The target is an AbrB family transcriptional regulator from Syntrophoarchaeum.

Target sequence: MIEINRVITKKILEGGKITIPKDIIVRFNIKPNDKLKCETKGHTFIKPVIANNRITIPIEIREILKLKKGDRTDITIISKIEDFDVNLAGLMRSEKKGRKKNKQL

Starting nanobody (both chains are numbered sequentially, without an antibody numbering scheme): EVQLVESGGGLVQAGGSLGLSCSASGLTDGSLLMGWYRQAPGKQREFVARIGWRDRTNYADTVKGRFTISRDNAKNTVYLQMNSLKPEDTAVYYCSSLSYTLREYWGQGTLVTVSS

Co-folded model of the target and the binder:
Amino acid sequence: MIEINRVITKKILEGGKITIPKDIIVRFNIKPNDKLKCETKGHTFIKPVIANNRITIPIEIREILKLKKGDRTDITIISKIEDFDVNLAGLMRSEKKGRKKNKQL
Amino acid sequence: EVQLVESGGGLVQAGGSLGLSCSASGLTDGSLLMGWYRQAPGKQREFVARIGWRDRTNYADTVKGRFTISRDNAKNTVYLQMNSLKPEDTAVYYCSSLSYTLREYWGQGTLVTVSS
Repeated sequence: MIEINRVITKKILEGGKITIPKDIIVRFNIKPNDKLKCETKGHTFIKPVIANNRITIPIEIREILKLKKGDRTDITIISKIEDFDVNLAGLMRSEKKGRKKNKQL
Repeated sequence: EVQLVESGGGLVQAGGSLGLSCSASGLTDGSLLMGWYRQAPGKQREFVARIGWRDRTNYADTVKGRFTISRDNAKNTVYLQMNSLKPEDTAVYYCSSLSYTLREYWGQGTLVTVSS
């Protein structure tokens, strides 16, 4: 995992997509299919980098925050996940620590 | 509300095959990862298989070559085909999902018993 910790302000495109600034792409060697851990207004998510250096804000988050095409929002790019399967498996175990019940809301 | 429901468990003879499925409801964005874990009596829950983005798969060494994970993203359903079953595969099999918003969900489990 590579720490990035950059706050960007981006216009939301069709389908909830945002474009990652080129300087961040180059500086952190971000490639298509890399996973980025991001946050917007208290909501954390992981999404793959897709065509044109974009990521998609999950529908769940966009509905909660009432984000629409054309809106501008702050996104914190927290980290790049290079070892996808190992890191995500560890993330699942880490985030489940101490919890026994399925209490999601 | 997100729910994961396993099905397909049962009794099967050693050397036989069994297919499990897990149907996920309430996942608007789909899943970042889906997978299977198992727990035999008196043992810790252990990883079996998972399937991620672009259908990348990983398997526990103990099941490689015998088990195959797959999914149908349109149905939010993950499958585990188990071939060449051994008595050591006897366990409760749990489906799991990690959402794109990093929430972890688990099914209630389905019992697989492999008789010698």

All structures, and all judgments of whether a change raises, lowers or preserves binding, are computed rather than measured.

The first step makes D29N in CDR1 of the starting design, which serves as the current lead. D29 rests against target P58 and I59 and hydrogen-bonds to the backbone of I59 and E60, close to the negative side chain of E60. With D29N swapped in, the nanobody ends up a weaker predicted binder, and the change is dropped. The variant cannot be placed reliably on the target. A carboxylate may accept these backbone hydrogen bonds well enough to outweigh any repulsion from E60.

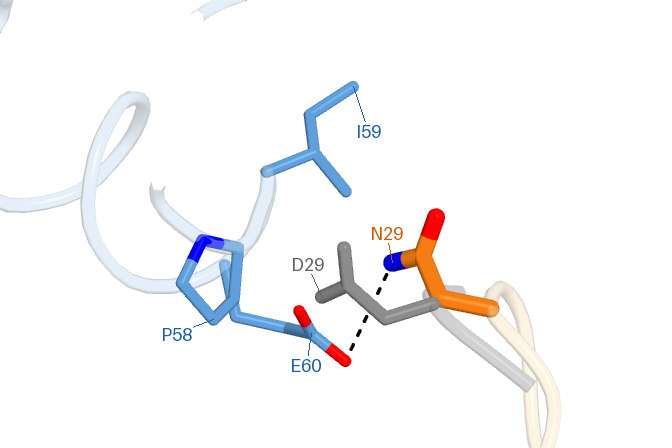
D29N is shown with target P58, I59 and E60, with the old side chain gray, the new one orange and target residues blue, as in all close-ups. Here and below, any dashes link polar atoms that lie close in one sampled model; a bond that most other predictions lack is treated as absent in the text.

R103K alters a CDR3 arginine that only grazes target E60 and L105. The variant is predicted to engage the target about as strongly as the current lead, which stays in place. K103 forms a salt bridge with target E60, while binder R56 picks up target D83 and binder L32 loses target F84. These differences may offset one another, and either basic residue appears acceptable here.

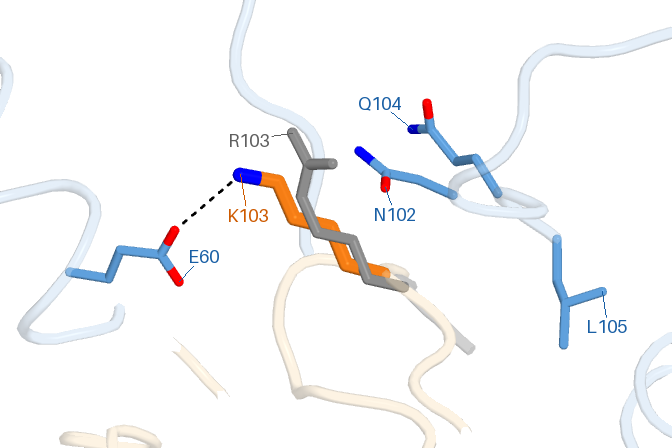
R103K is shown with target E60, N102, Q104 and L105.

L102Y replaces the neighboring CDR3 leucine, which packs against I46 in a target strand. The computed verdict is a large loss, and leucine is retained. No dependable binding mode emerges for the variant. Tyrosine is bulkier, more rigid and more polar, and it probably cannot fit where leucine meets the target isoleucine.

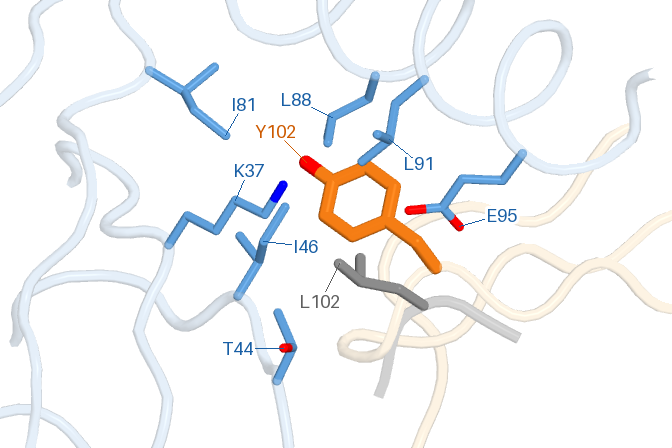
L102Y, laid onto the earlier design's pose, is shown with target K37, T44, I46, I81, L88, L91 and E95.

E104D shortens a CDR3 side chain that lies against target M92 and K96. Once it is in the sequence, predicted affinity is lower, so E104 stays. The placement of the variant is uncertain. Because the charge is preserved, the likely cause is the missing methylene, which reduces both reach and the surface available for packing.

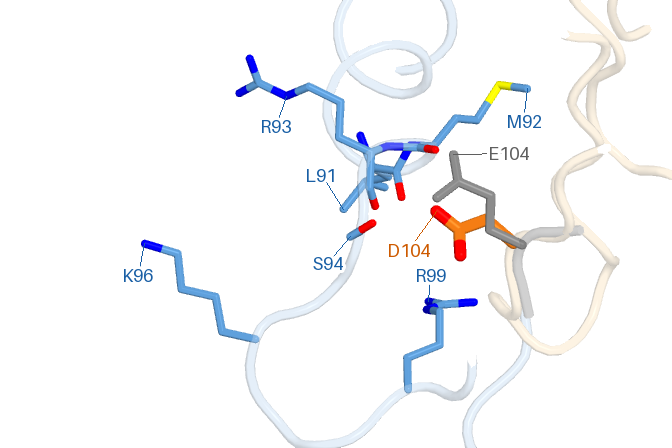
E104D is shown with target L91, M92, R93, S94, K96 and R99.

W53E changes a CDR2 tryptophan that contacts target N33, K35, P48 and F84. With this swap the nanobody ends up a stronger predicted binder, and the variant becomes the current lead. E53 gives up most of the ring's contacts but packs against target K35 and forms a salt bridge with it. Elsewhere, binder Y37 gains a hydrogen bond to target E95, and binder E104 a salt bridge with target R93. Pairing with the lysine's charge appears to be worth more here than covering a broad patch with an aromatic ring.

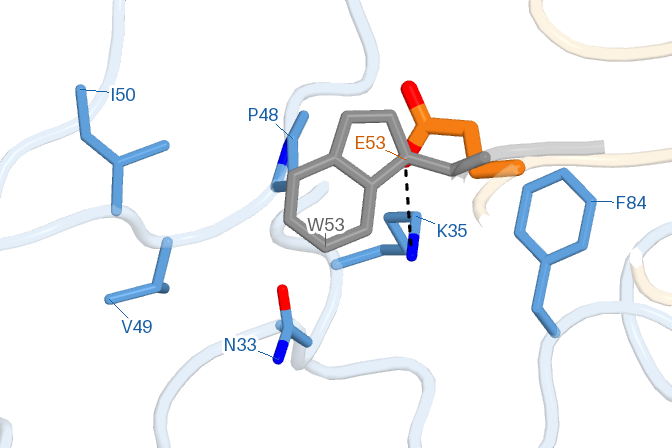
W53E is shown with target N33, K35, P48, V49, I50 and F84.

G52A adds a methyl group to the adjacent CDR2 position, where glycine makes marginal contact with target D85. The variant's modelled binding is about as strong as that of the current lead, and the change is not carried forward. A52 only brushes target F84 and L88. There seems to be room for the methyl group, but little for it to grip.

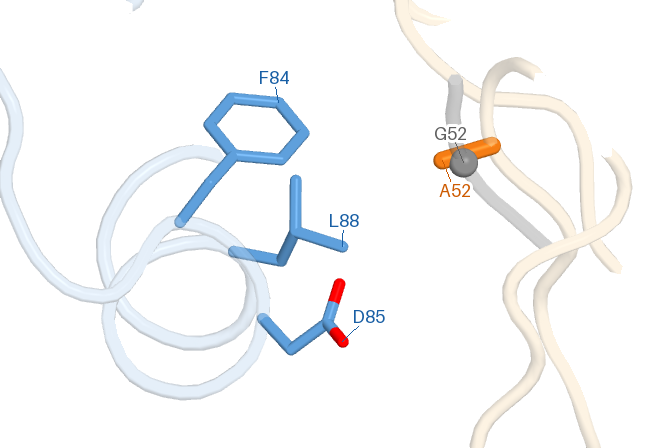
G52A is shown with target F84, D85 and L88.

L102F returns to the CDR3 leucine that sits against target I46. The prediction is a large loss, and the current lead stands. The variant has no reliable position on the target. Phenylalanine lacks the hydroxyl of tyrosine yet fares similarly, which points to the size or flat shape of the ring, more than polarity, as the difficulty for both.

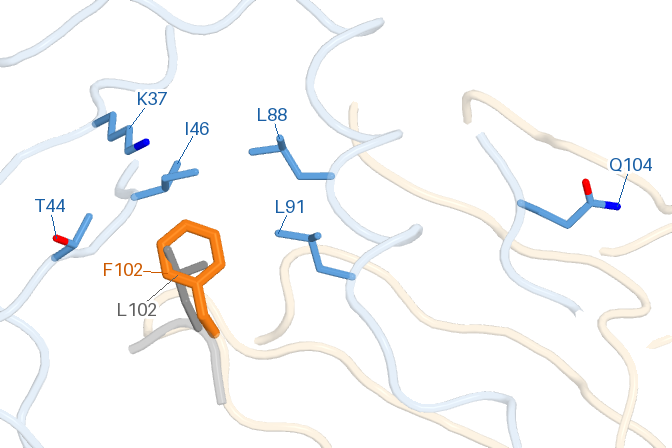
L102F is shown with target K37, T44, I46, L88, L91 and Q104.

R56G removes a CDR2 side chain that, in the current lead, only skims target F84 and D85. With glycine in the sequence, expected affinity is essentially unchanged, and R56 is kept. G56 retains a faint contact with target D85. Binder E104 trades its salt bridge with target R93 for a hydrogen bond to target S94, binder L32 loses target L88, and binder R54 comes near the like charge of target K35. The arginine at position 56 apparently contributes little in this pose.

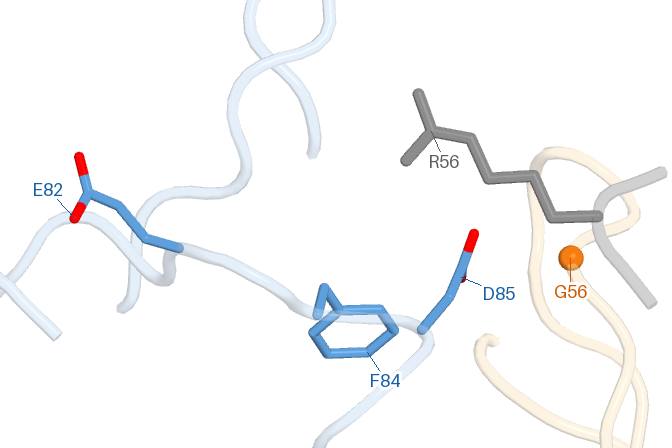
R56G is shown with target E82, F84 and D85.

L32Y alters a CDR1 leucine that packs against a hydrophobic group of target residues, I46, F84 and L88. Swapping in tyrosine yields a stronger predicted binder, which takes over as the current lead with W53E/L32Y. The pose shifts, and of those partners Y32 keeps only I46. Binder R50 and N58 now pack against target F84, while binder L33 loses target L88, binder R50 loses target A89, and binder Y37 loses its hydrogen bond to target E95. The tyrosine's own contacts do not explain the gain, which may come from reseating CDR2 against target F84.

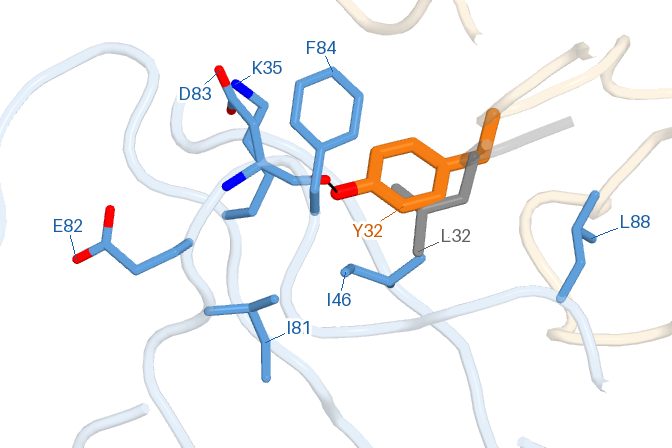
L32Y is shown with target K35, I46, I81, E82, D83, F84 and L88.

L33M changes the next CDR1 residue, a leucine that rests on target F84. The variant is predicted to engage the target far less strongly than the current lead and is discarded. Its binding mode is poorly defined. Methionine is also hydrophobic, but it is longer, unbranched and more flexible, so this position may depend on the compact shape of leucine.

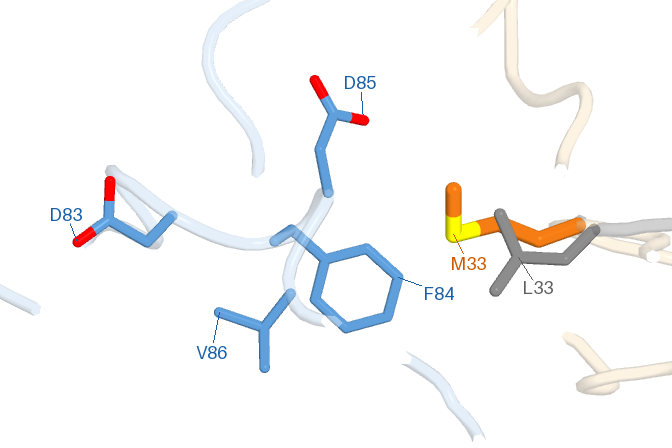
L33M is shown with target D83, F84, D85 and V86.

T101Y replaces a CDR3 threonine that packs against target P58 and I61 and hydrogen-bonds to target E60. The computed result is a large loss, so threonine remains. No trustworthy complex is obtained. Threonine offers a methyl group and a hydroxyl close to the backbone, whereas tyrosine holds its hydroxyl much farther out, on a ring that probably crowds this site.

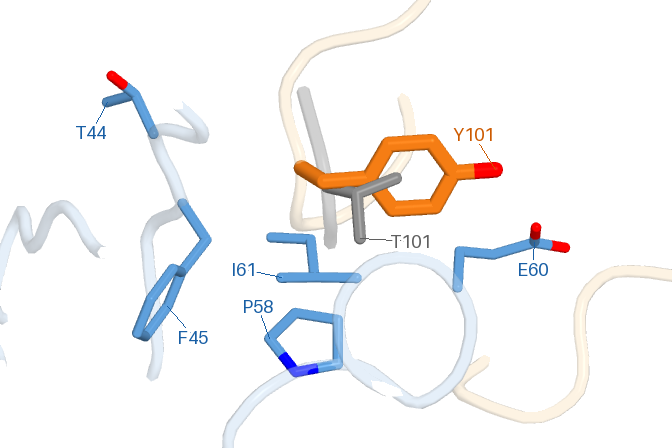
T101Y is shown with target T44, F45, P58, E60 and I61.

N58E places a negative charge in CDR2, where the asparagine lies against target F84. Once the change is in the sequence, predicted affinity is higher, and W53E/L32Y/N58E becomes the current lead. E58 still packs against target F84 and finds no charged partner, but the pose shifts again. Binder Y32 now packs against target D83 and hydrogen-bonds to it, binder L33 moves from target F84 to D83, and binder R56 gives up its packing and salt bridge with D83. The benefit probably arises from this rearrangement along the target loop, particularly the new use of the Y32 hydroxyl.

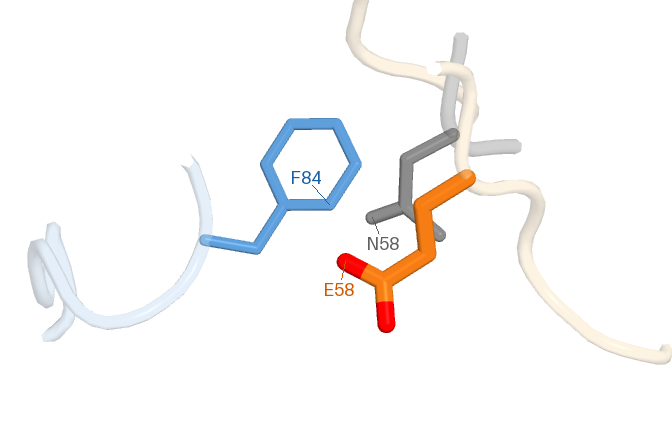
N58E is shown with target F84.

Y100F removes the hydroxyl from a CDR3 tyrosine that packs against target K47 and makes a backbone-to-backbone hydrogen bond with target I46. With phenylalanine swapped in, the nanobody ends up a much weaker predicted binder, and the change is rejected. F100 preserves both interactions. Elsewhere, binder E104 loses its contact with target L105, and binder E53 no longer sits near the like charge of target D83. These differences do not account for so large a drop, so the hydroxyl seems to matter for a reason the contacts do not reveal.

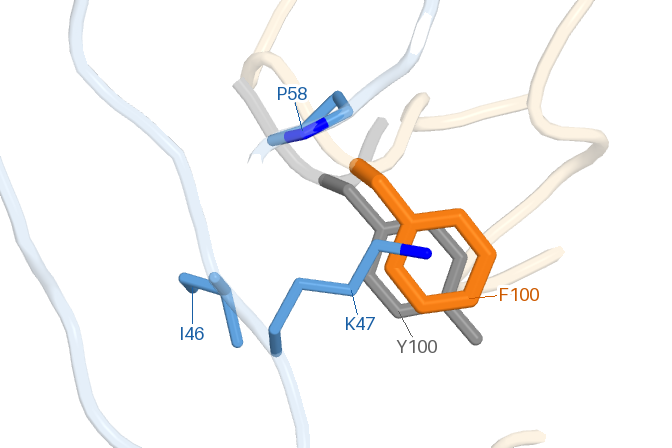
Y100F is shown with target I46, K47 and P58.

T28I changes a CDR1 threonine that rests against target I59. The variant's predicted hold on the target is weaker than that of the current lead, which is retained. I28 contacts both target I59 and E60, but binder E53 loses its salt bridge with target K35 and binder Y37 loses target L91. Binder Y32 also exchanges its packing on target D83 for K35. The larger, nonpolar side chain appears to add local contact at the expense of more useful interactions elsewhere.

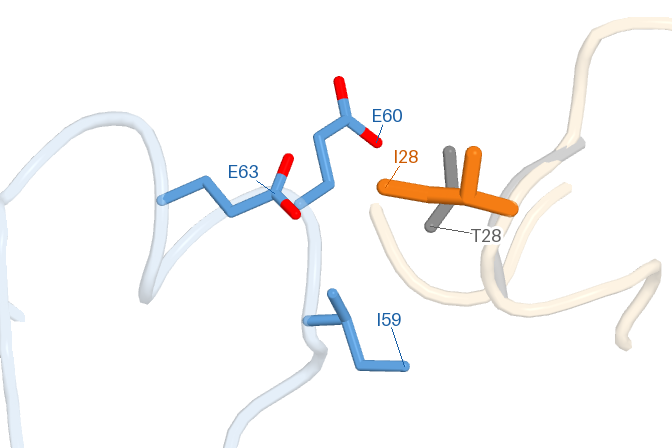
T28I is shown with target I59, E60 and E63.

R56N revisits the CDR2 arginine, which now forms a salt bridge with target E82, packs against target F84 and lies near the positive charge of target K35. The computed verdict is neutral, and the current lead is unchanged. N56 hydrogen-bonds to target D83 in a shifted pose. Binder E53 loses its backbone hydrogen bond to D83 but also moves away from that residue's charge, and binder R54 loses target N33. Favorable and unfavorable interactions may be leaving together, and the result agrees with R56G in suggesting a tolerant position.

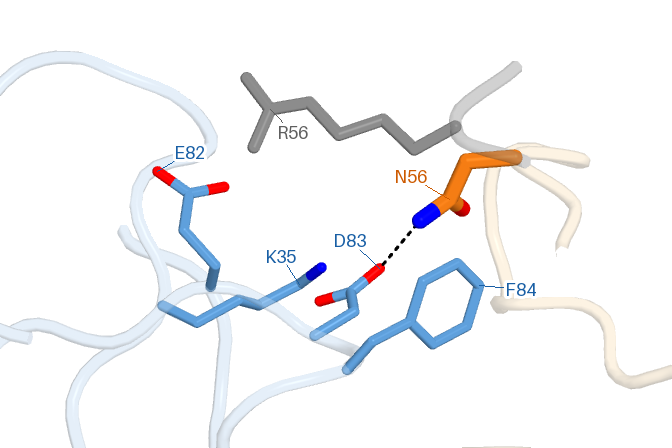
R56N is shown with target K35, E82, D83 and F84.

D29T alters the CDR1 aspartate, which still contacts target P58 and I59 and hydrogen-bonds to the backbone of I59 and E60, near the charge of E60. With threonine in the sequence, expected affinity is much lower, so D29 stays. The variant settles into no convincing pose. Both neutral replacements are unfavorable, which supports the inference that the carboxylate anchors this loop at the start of a target helix, where exposed backbone NH groups commonly favor a negative charge.

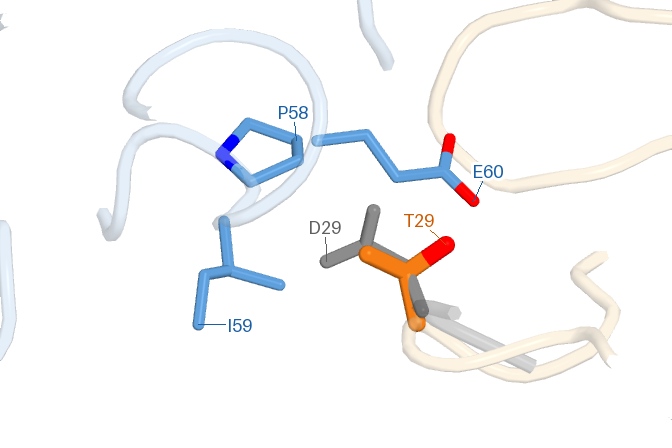
D29T is shown with target P58, I59 and E60.

I51Y replaces a CDR2 isoleucine that makes only slight contact with target F84. The swap leaves the nanobody a weaker predicted binder and is not kept. Y51 has no consistent contact with the target, the pose shifts, and binder E104 loses target L105. This position usually faces into the nanobody fold, so the ring may act indirectly by disturbing the support for CDR2.

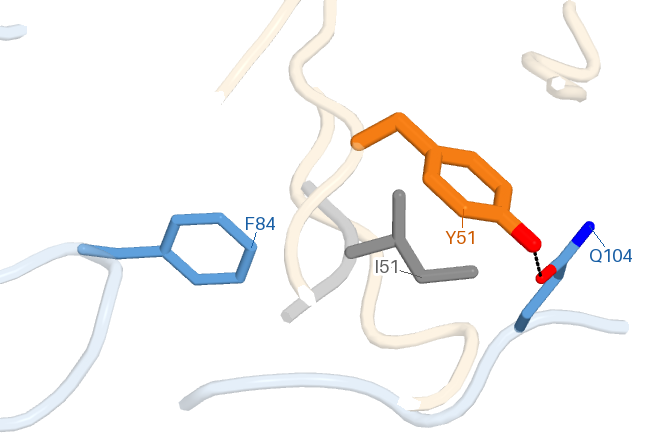
I51Y is shown with target F84 and Q104.

T101H changes the CDR3 threonine, which now packs against target P58, E60 and I61, hydrogen-bonds to E60 and makes a backbone hydrogen bond to target Q104. The variant is predicted to engage the target far less strongly than the current lead, and it is set aside. Its placement is unreliable. Histidine can form hydrogen bonds and is smaller than tyrosine, yet it too is unfavorable, suggesting that the site has little room for a ring.

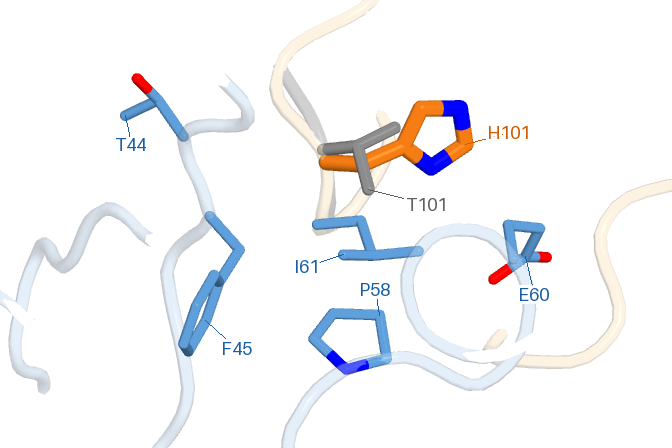
T101H is shown with target T44, F45, P58, E60 and I61.

The best design overall is W53E/L32Y/N58E. Its predicted binding is far better than that of the starting nanobody, and its interface is modelled with confidence.

Final sequence: EVQLVESGGGLVQAGGSLGLSCSASGLTDGSYLMGWYRQAPGKQREFVARIGERDRTEYADTVKGRFTISRDNAKNTVYLQMNSLKPEDTAVYYCSSLSYTLREYWGQGTLVTVSS

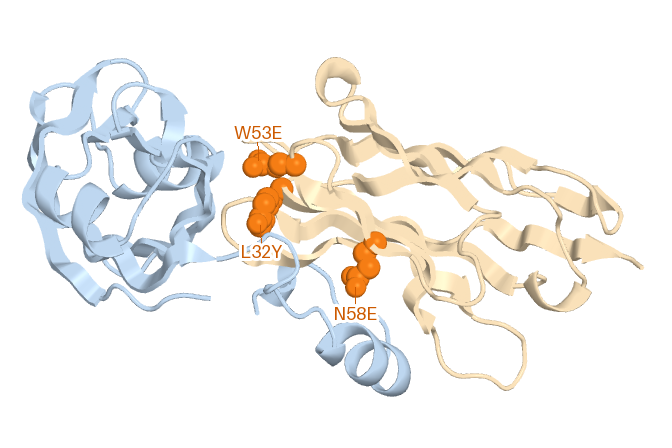
The whole final complex is shown with the target in pale blue, the binder in pale orange and the side chains that differ from the start as orange spheres.

For the target surface from P58 to I61, the predictions favor small, polar binder side chains: aspartate at 29 to accept backbone hydrogen bonds, threonine at 101 to pack closely and bond to E60, and threonine over isoleucine at 28. Along the target strand containing I46 and K47, they favor tyrosine at binder position 100, hydroxyl included, and leucine at 102. Binder position 104 does better with the length of glutamate than with aspartate.

Around target K35, D83 and F84, the predictions favor glutamate at binder position 53 to pair with the lysine, tyrosine at 32 to span I46 and D83, leucine at 33, and glutamate at 58 against F84. The gains at 32 and 58 come with shifts in pose and may depend on the changes that precede them. Binder positions 52, 56 and 103 tolerate the replacements tried without a clear predicted benefit. The changes to avoid are rings at 51, 101 or 102, neutral substitutes for D29, methionine at 33 and removal of the Y100 hydroxyl.